# Shaping a minibinder against YoeB

The target is the endoribonuclease YoeB from Staphylococcus pseudintermedius, a member of a family of RNA-cleaving bacterial toxins. The binding site spans helices, strands and the tail at the end of its chain.

Target sequence: MGNYSVLIKNSAKNDLKKIKKSLLKEQFSKIIEVLKINPYEASQSFEKLQPKHSARYLRRLNHQHRVVYTVDDEKREVYIFSAWSYYE

Starting binder, 93 residues: SAEKILKLARNVIKLSKELLKEISGDPELKKKLKKIRKEGMKEIEELIKKGELGEKLKKAVSRFGKQLFELRTEYIMKQDEKDKNNDFKLKFN

All structures and binding effects here come from computation, not experiment. Every mutation is in the binder, and each mutant is compared with the template, the best design so far.

## K66Y and N86H

Problem: K66Y with N86H: keep or toss?

Solution: Either, as predicted binding is about the same. In the binder's third helix, Lys66 only grazes target Tyr86 and Tyr87, and tyrosine just brushes other residues. Binder loop position 86 is equally peripheral with either side chain. The template stays.

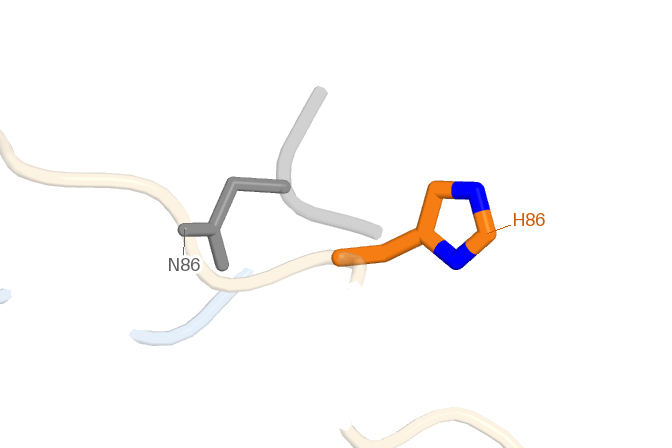
N86H, with the old binder overlaid on the new pose, old side chain gray and new orange; no target residue (otherwise blue) is near enough to draw. Throughout, dashed lines are the polar contacts of just the one model drawn; only those that persist from model to model count as bonds in the text.

## M77F

Problem: How does predicted affinity change with M77F?

Solution: It rises. Met77, in the binder's third helix, rests on target Arg56 and Phe81. Phenylalanine keeps both and adds Val68 and Thr70, so its broad, rigid ring probably covers this strand surface more fully. This mutant becomes the template.

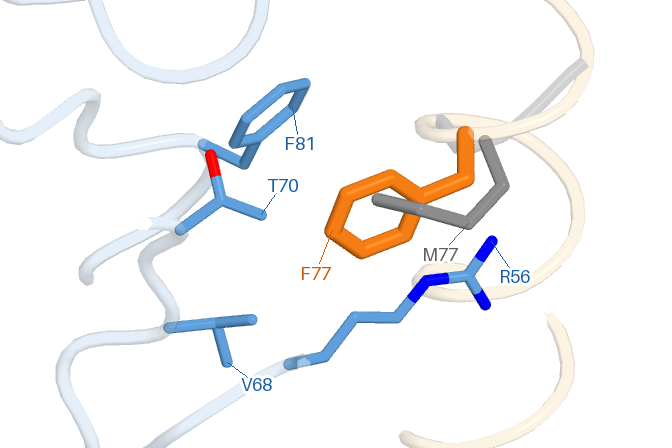
M77F with target Arg56, Val68, Thr70 and Phe81.

## R72N

Problem: Would ordering R72N give us a better binder?

Solution: No, a worse one is predicted. Arg72, also in the binder's third helix, forms a salt bridge with target Asp15 and a hydrogen bond to the Ser11 backbone. Short, neutral asparagine makes neither and leans on target Trp84, apparently a poor exchange.

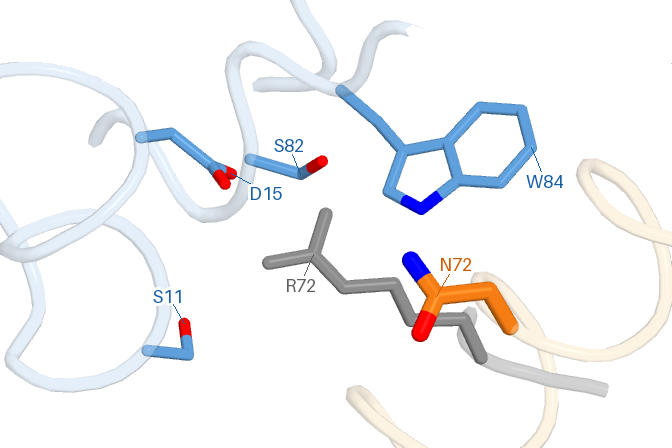
R72N with target Ser11, Asp15, Ser82 and Trp84.

## R72N and I76K

Problem: Does the binder bind better with R72N and I76K together?

Solution: No, it is predicted to bind worse. Binder Asn72 now hydrogen-bonds to target Ser82. One turn along, Lys76 takes over the bonds to target Asp15 and Ser11, but gives up isoleucine's packing on Phe81. Supplying the charge from here does not make up for what is lost.

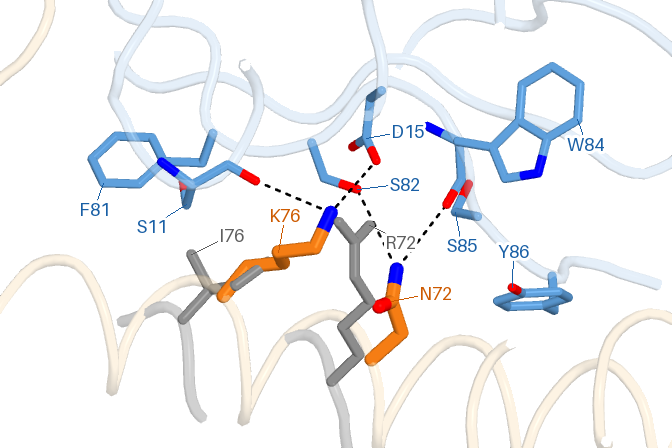
R72N and I76K with target Ser11, Asp15, Phe81 and Trp84 among their neighbors.

## F69M

Problem: F69M: keep or toss?

Solution: Toss, because modelled binding worsens. Phe69, in the binder's third helix, lies against target Leu58 and Val68, while methionine settles on Arg66 and Trp84. A flexible chain seems a poor substitute for a ring on that hydrophobic patch.

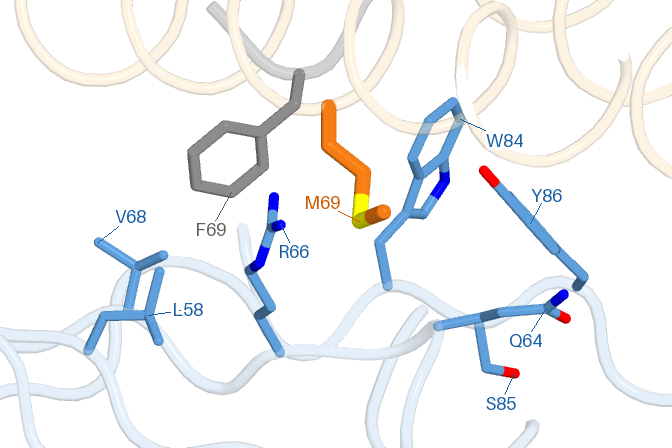
F69M with target residues including Leu58, Arg66, Val68 and Trp84.

## F69L and F88V

Problem: What do F69L and F88V do to predicted affinity?

Solution: It falls. Like methionine, binder Leu69 trades target Leu58 and Val68 for Arg66 and Trp84. In the binder's strand, Val88 loses phenylalanine's backbone hydrogen bond with target Asn10 and its packing on Asn10 and Lys13. Binder Arg72 also lets go of target Ser11. Either mutation could be responsible.

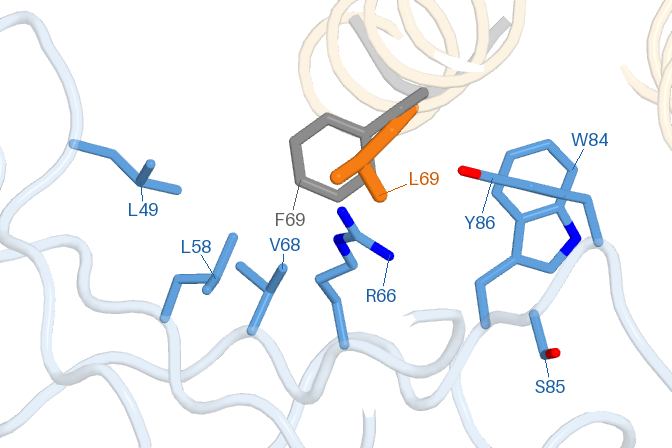
F69L with target residues including Leu58, Arg66, Val68 and Trp84.

## R72V

Problem: Should we expect a better binder from ordering R72V?

Solution: No, a far worse one. Valine has neither the charge to pair with target Asp15 nor a side-chain donor for the Ser11 backbone. The prediction finds no reliable binding arrangement, so its new contacts are unknown.

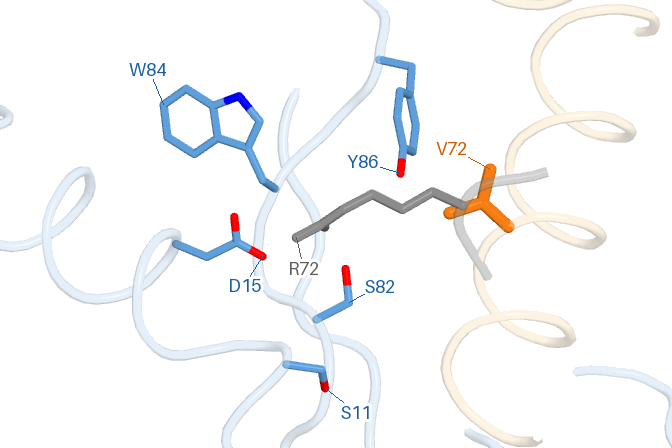
R72V with target Ser11, Asp15, Ser82, Trp84 and Tyr86.

## D80N

Problem: Is binding better with D80N?

Solution: No, it is predicted to be about the same. Asp80, in the binder's third helix, pairs with target Lys9 and packs against Phe81. Similarly shaped asparagine retains only the packing, suggesting that this salt bridge adds little. The template is unchanged.

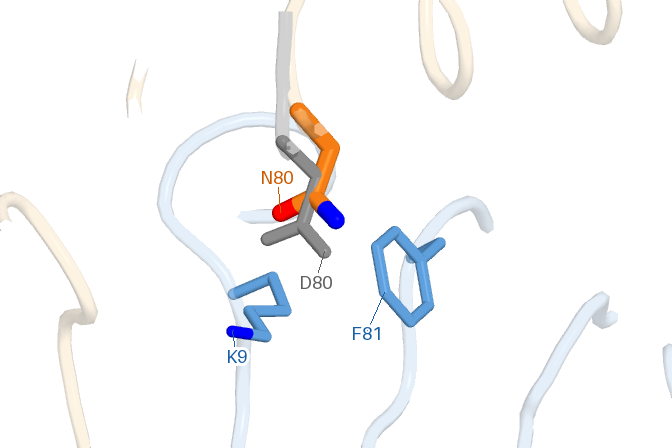
D80N with target Lys9 and Phe81.

## K66I and R72Y

Problem: K66I with R72Y: keep or toss?

Solution: Toss. Predicted binding is far worse, and the complex cannot be modelled with confidence. Binder Lys66 only skims target Tyr86, whereas Arg72 holds Asp15 and Ser11. Losing arginine is the likelier cause, though this pair does not isolate it.

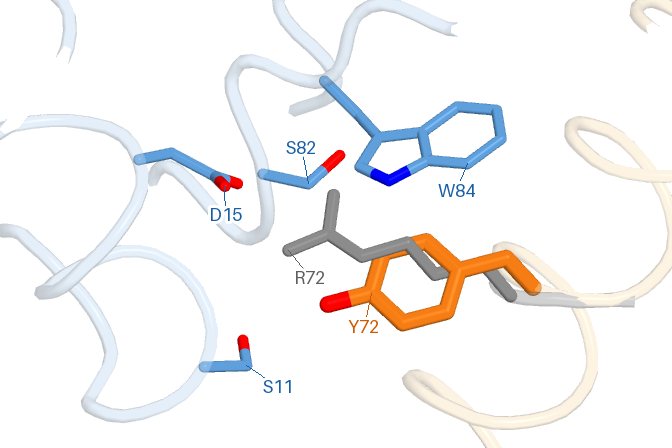
R72Y with target Ser11, Asp15, Ser82 and Trp84.

## L8Y

Problem: Describe the change in predicted affinity from L8Y.

Solution: It holds steady. Leu8, in the binder's first helix, has no consistent partner in this template, and tyrosine reaches target Tyr87. An extra aromatic contact with the tail brings no evident gain, so leucine stays.

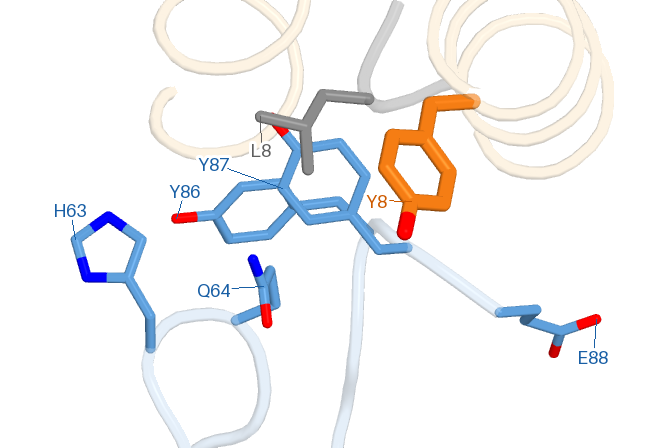
L8Y with target His63, Gln64, Tyr86, Tyr87 and Glu88.

## D87R

Problem: Would ordering D87R get us a better binder?

Solution: Yes, according to the prediction. Asp87, in the binder's strand, forms a salt bridge with target Lys9, which arginine hardly touches. That local change does not explain the gain. New contacts elsewhere may: binder Asn11 meets target Tyr86, and binder Ser62 hydrogen-bonds to the target's Glu88 backbone. This is the new template.

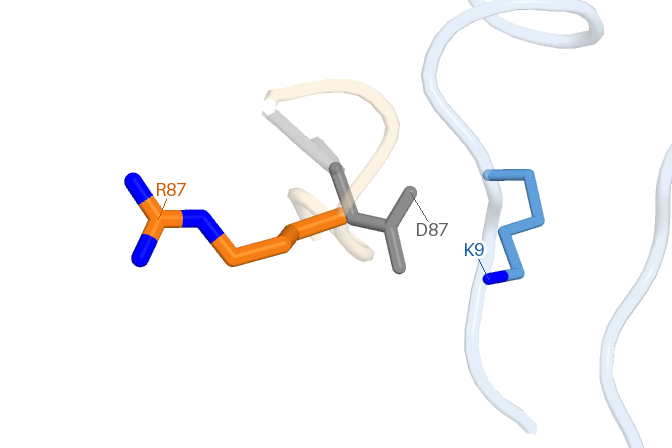
D87R with target Lys9.

## I76G and F77K

Problem: Does the binder hold the target better with I76G and F77K?

Solution: No, modelled binding is worse. Binder Gly76 lacks the side chain that packed on target Ser11 and Phe81, and Lys77 finds no lasting partner where phenylalanine covered the strands. The binder shifts, its first helix leaving target Gln64 and Tyr86 for Trp84 and Tyr87. Lost hydrophobic packing is a plausible cause, but the two mutations cannot be separated.

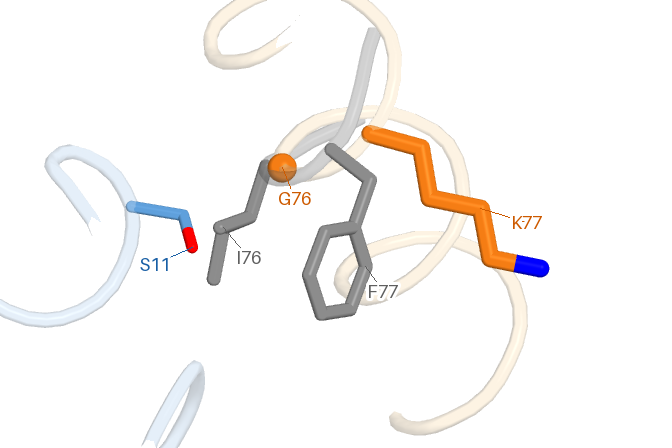
I76G and F77K with target Ser11, the old binder overlaid on the new pose.

## R72I

Problem: R72I: keep or toss?

Solution: Toss, as predicted binding is far worse and no trustworthy pose emerges. In this template, binder Arg72 bonds to target Asp15 and the backbones of both Ser11 and Trp84. Isoleucine's side chain can do none of this. Together, the replacements suggest that this position needs both reach and positive charge.

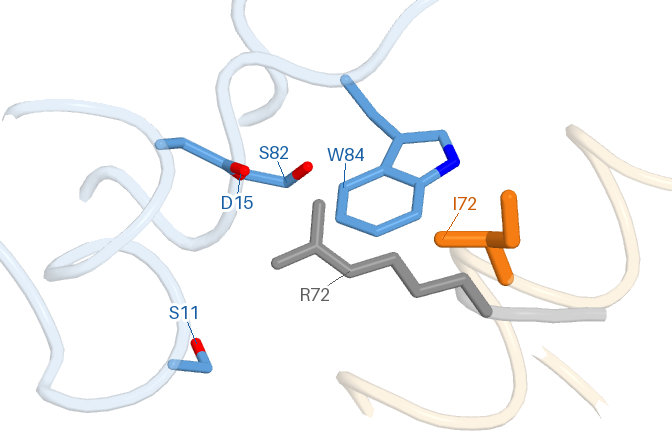
R72I with target Ser11, Asp15, Ser82 and Trp84.

## L15Q and R87T

Problem: How does predicted affinity respond to L15Q with R87T?

Solution: It rises. In the binder's first helix, Leu15 packs on target Ser85 and Tyr86. Glutamine keeps Tyr86 and adds a hydrogen bond to the Trp84 backbone. In the binder's strand, Thr87 packs on target Leu7 and Tyr79 and hydrogen-bonds to Lys9, which arginine merely grazed. Binder Asn85 also gains hydrogen bonds to target Lys9 and Asn10. Both new side chains look well matched, but neither can be credited alone. The pair enters the template.

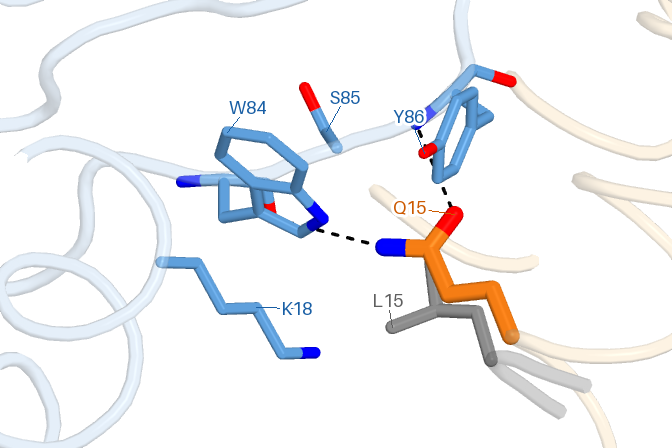
L15Q with target Lys18, Trp84, Ser85 and Tyr86.

## F88L

Problem: Would an order for F88L deliver a better binder?

Solution: No, we expect a worse one. Leucine preserves the binder strand's backbone hydrogen bond with target Ile8, but packs on Ile8 rather than Asn10 and Lys13. Neighboring contacts reshuffle, and binder Glu81 loses its salt bridge with target Arg56. As the valine mutant also hints, a smaller side chain may not span what the ring does.

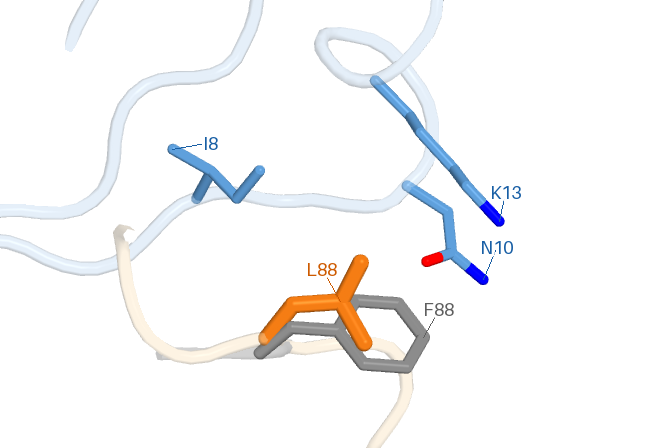
F88L with target Ile8, Asn10 and Lys13.

## Q15F and I76A

Problem: Is binding better with Q15F and I76A?

Solution: No, it is computed to be worse. Binder Phe15 packs on target Trp84 and Tyr86 but cannot make glutamine's hydrogen bond. Binder Ala76 scarcely reaches target Ser11 and Phe81, where isoleucine sat firmly. Binder Arg72 also loses its bond to target Ser11. Either mutation, or both, may account for the drop.

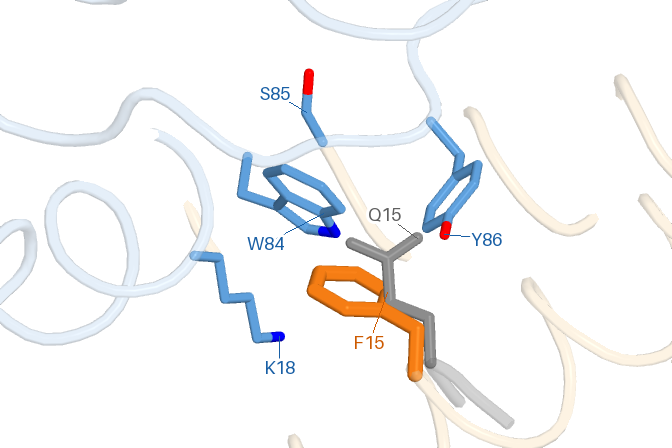
Q15F with target Lys18, Trp84, Ser85 and Tyr86.

## The resulting design

The best design carries L15Q, M77F and D87T, the last reached by way of arginine. Its predicted binding is far better than that of the starting binder, and its interface is modelled confidently.

Final sequence: SAEKILKLARNVIKQSKELLKEISGDPELKKKLKKIRKEGMKEIEELIKKGELGEKLKKAVSRFGKQLFELRTEYIFKQDEKDKNNTFKLKFN

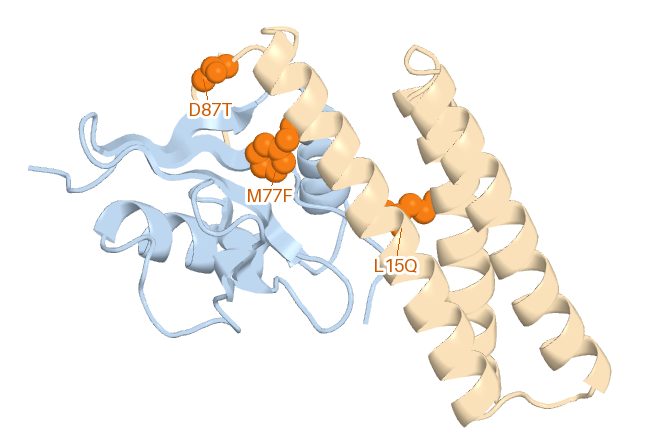
The final complex, target pale blue and binder pale orange, with side chains that differ from the start as orange spheres.

## What YoeB wants from a binder

Above all, the predictions favor arginine at binder position 72, reaching target Asp15 and nearby backbone. They favor aromatic rings at binder positions 69 and 77, over the target strands around Val68, and at 88, against target Asn10 and Lys13. Isoleucine at binder position 76 appears to suit target Phe81, although it is only ever changed alongside another residue.

Glutamine at binder position 15 and threonine at 87 are favored as a pair, each combining packing with a hydrogen bond. Binder positions 8 and 80 tolerate the changes tried, as do 66 and 86 when mutated together to tyrosine and histidine.

The predictions argue against replacing binder Arg72, trading the three rings for aliphatic chains, or assuming that every salt bridge matters: those from binder Asp80 and Asp87 to target Lys9 can each go without a predicted loss of affinity.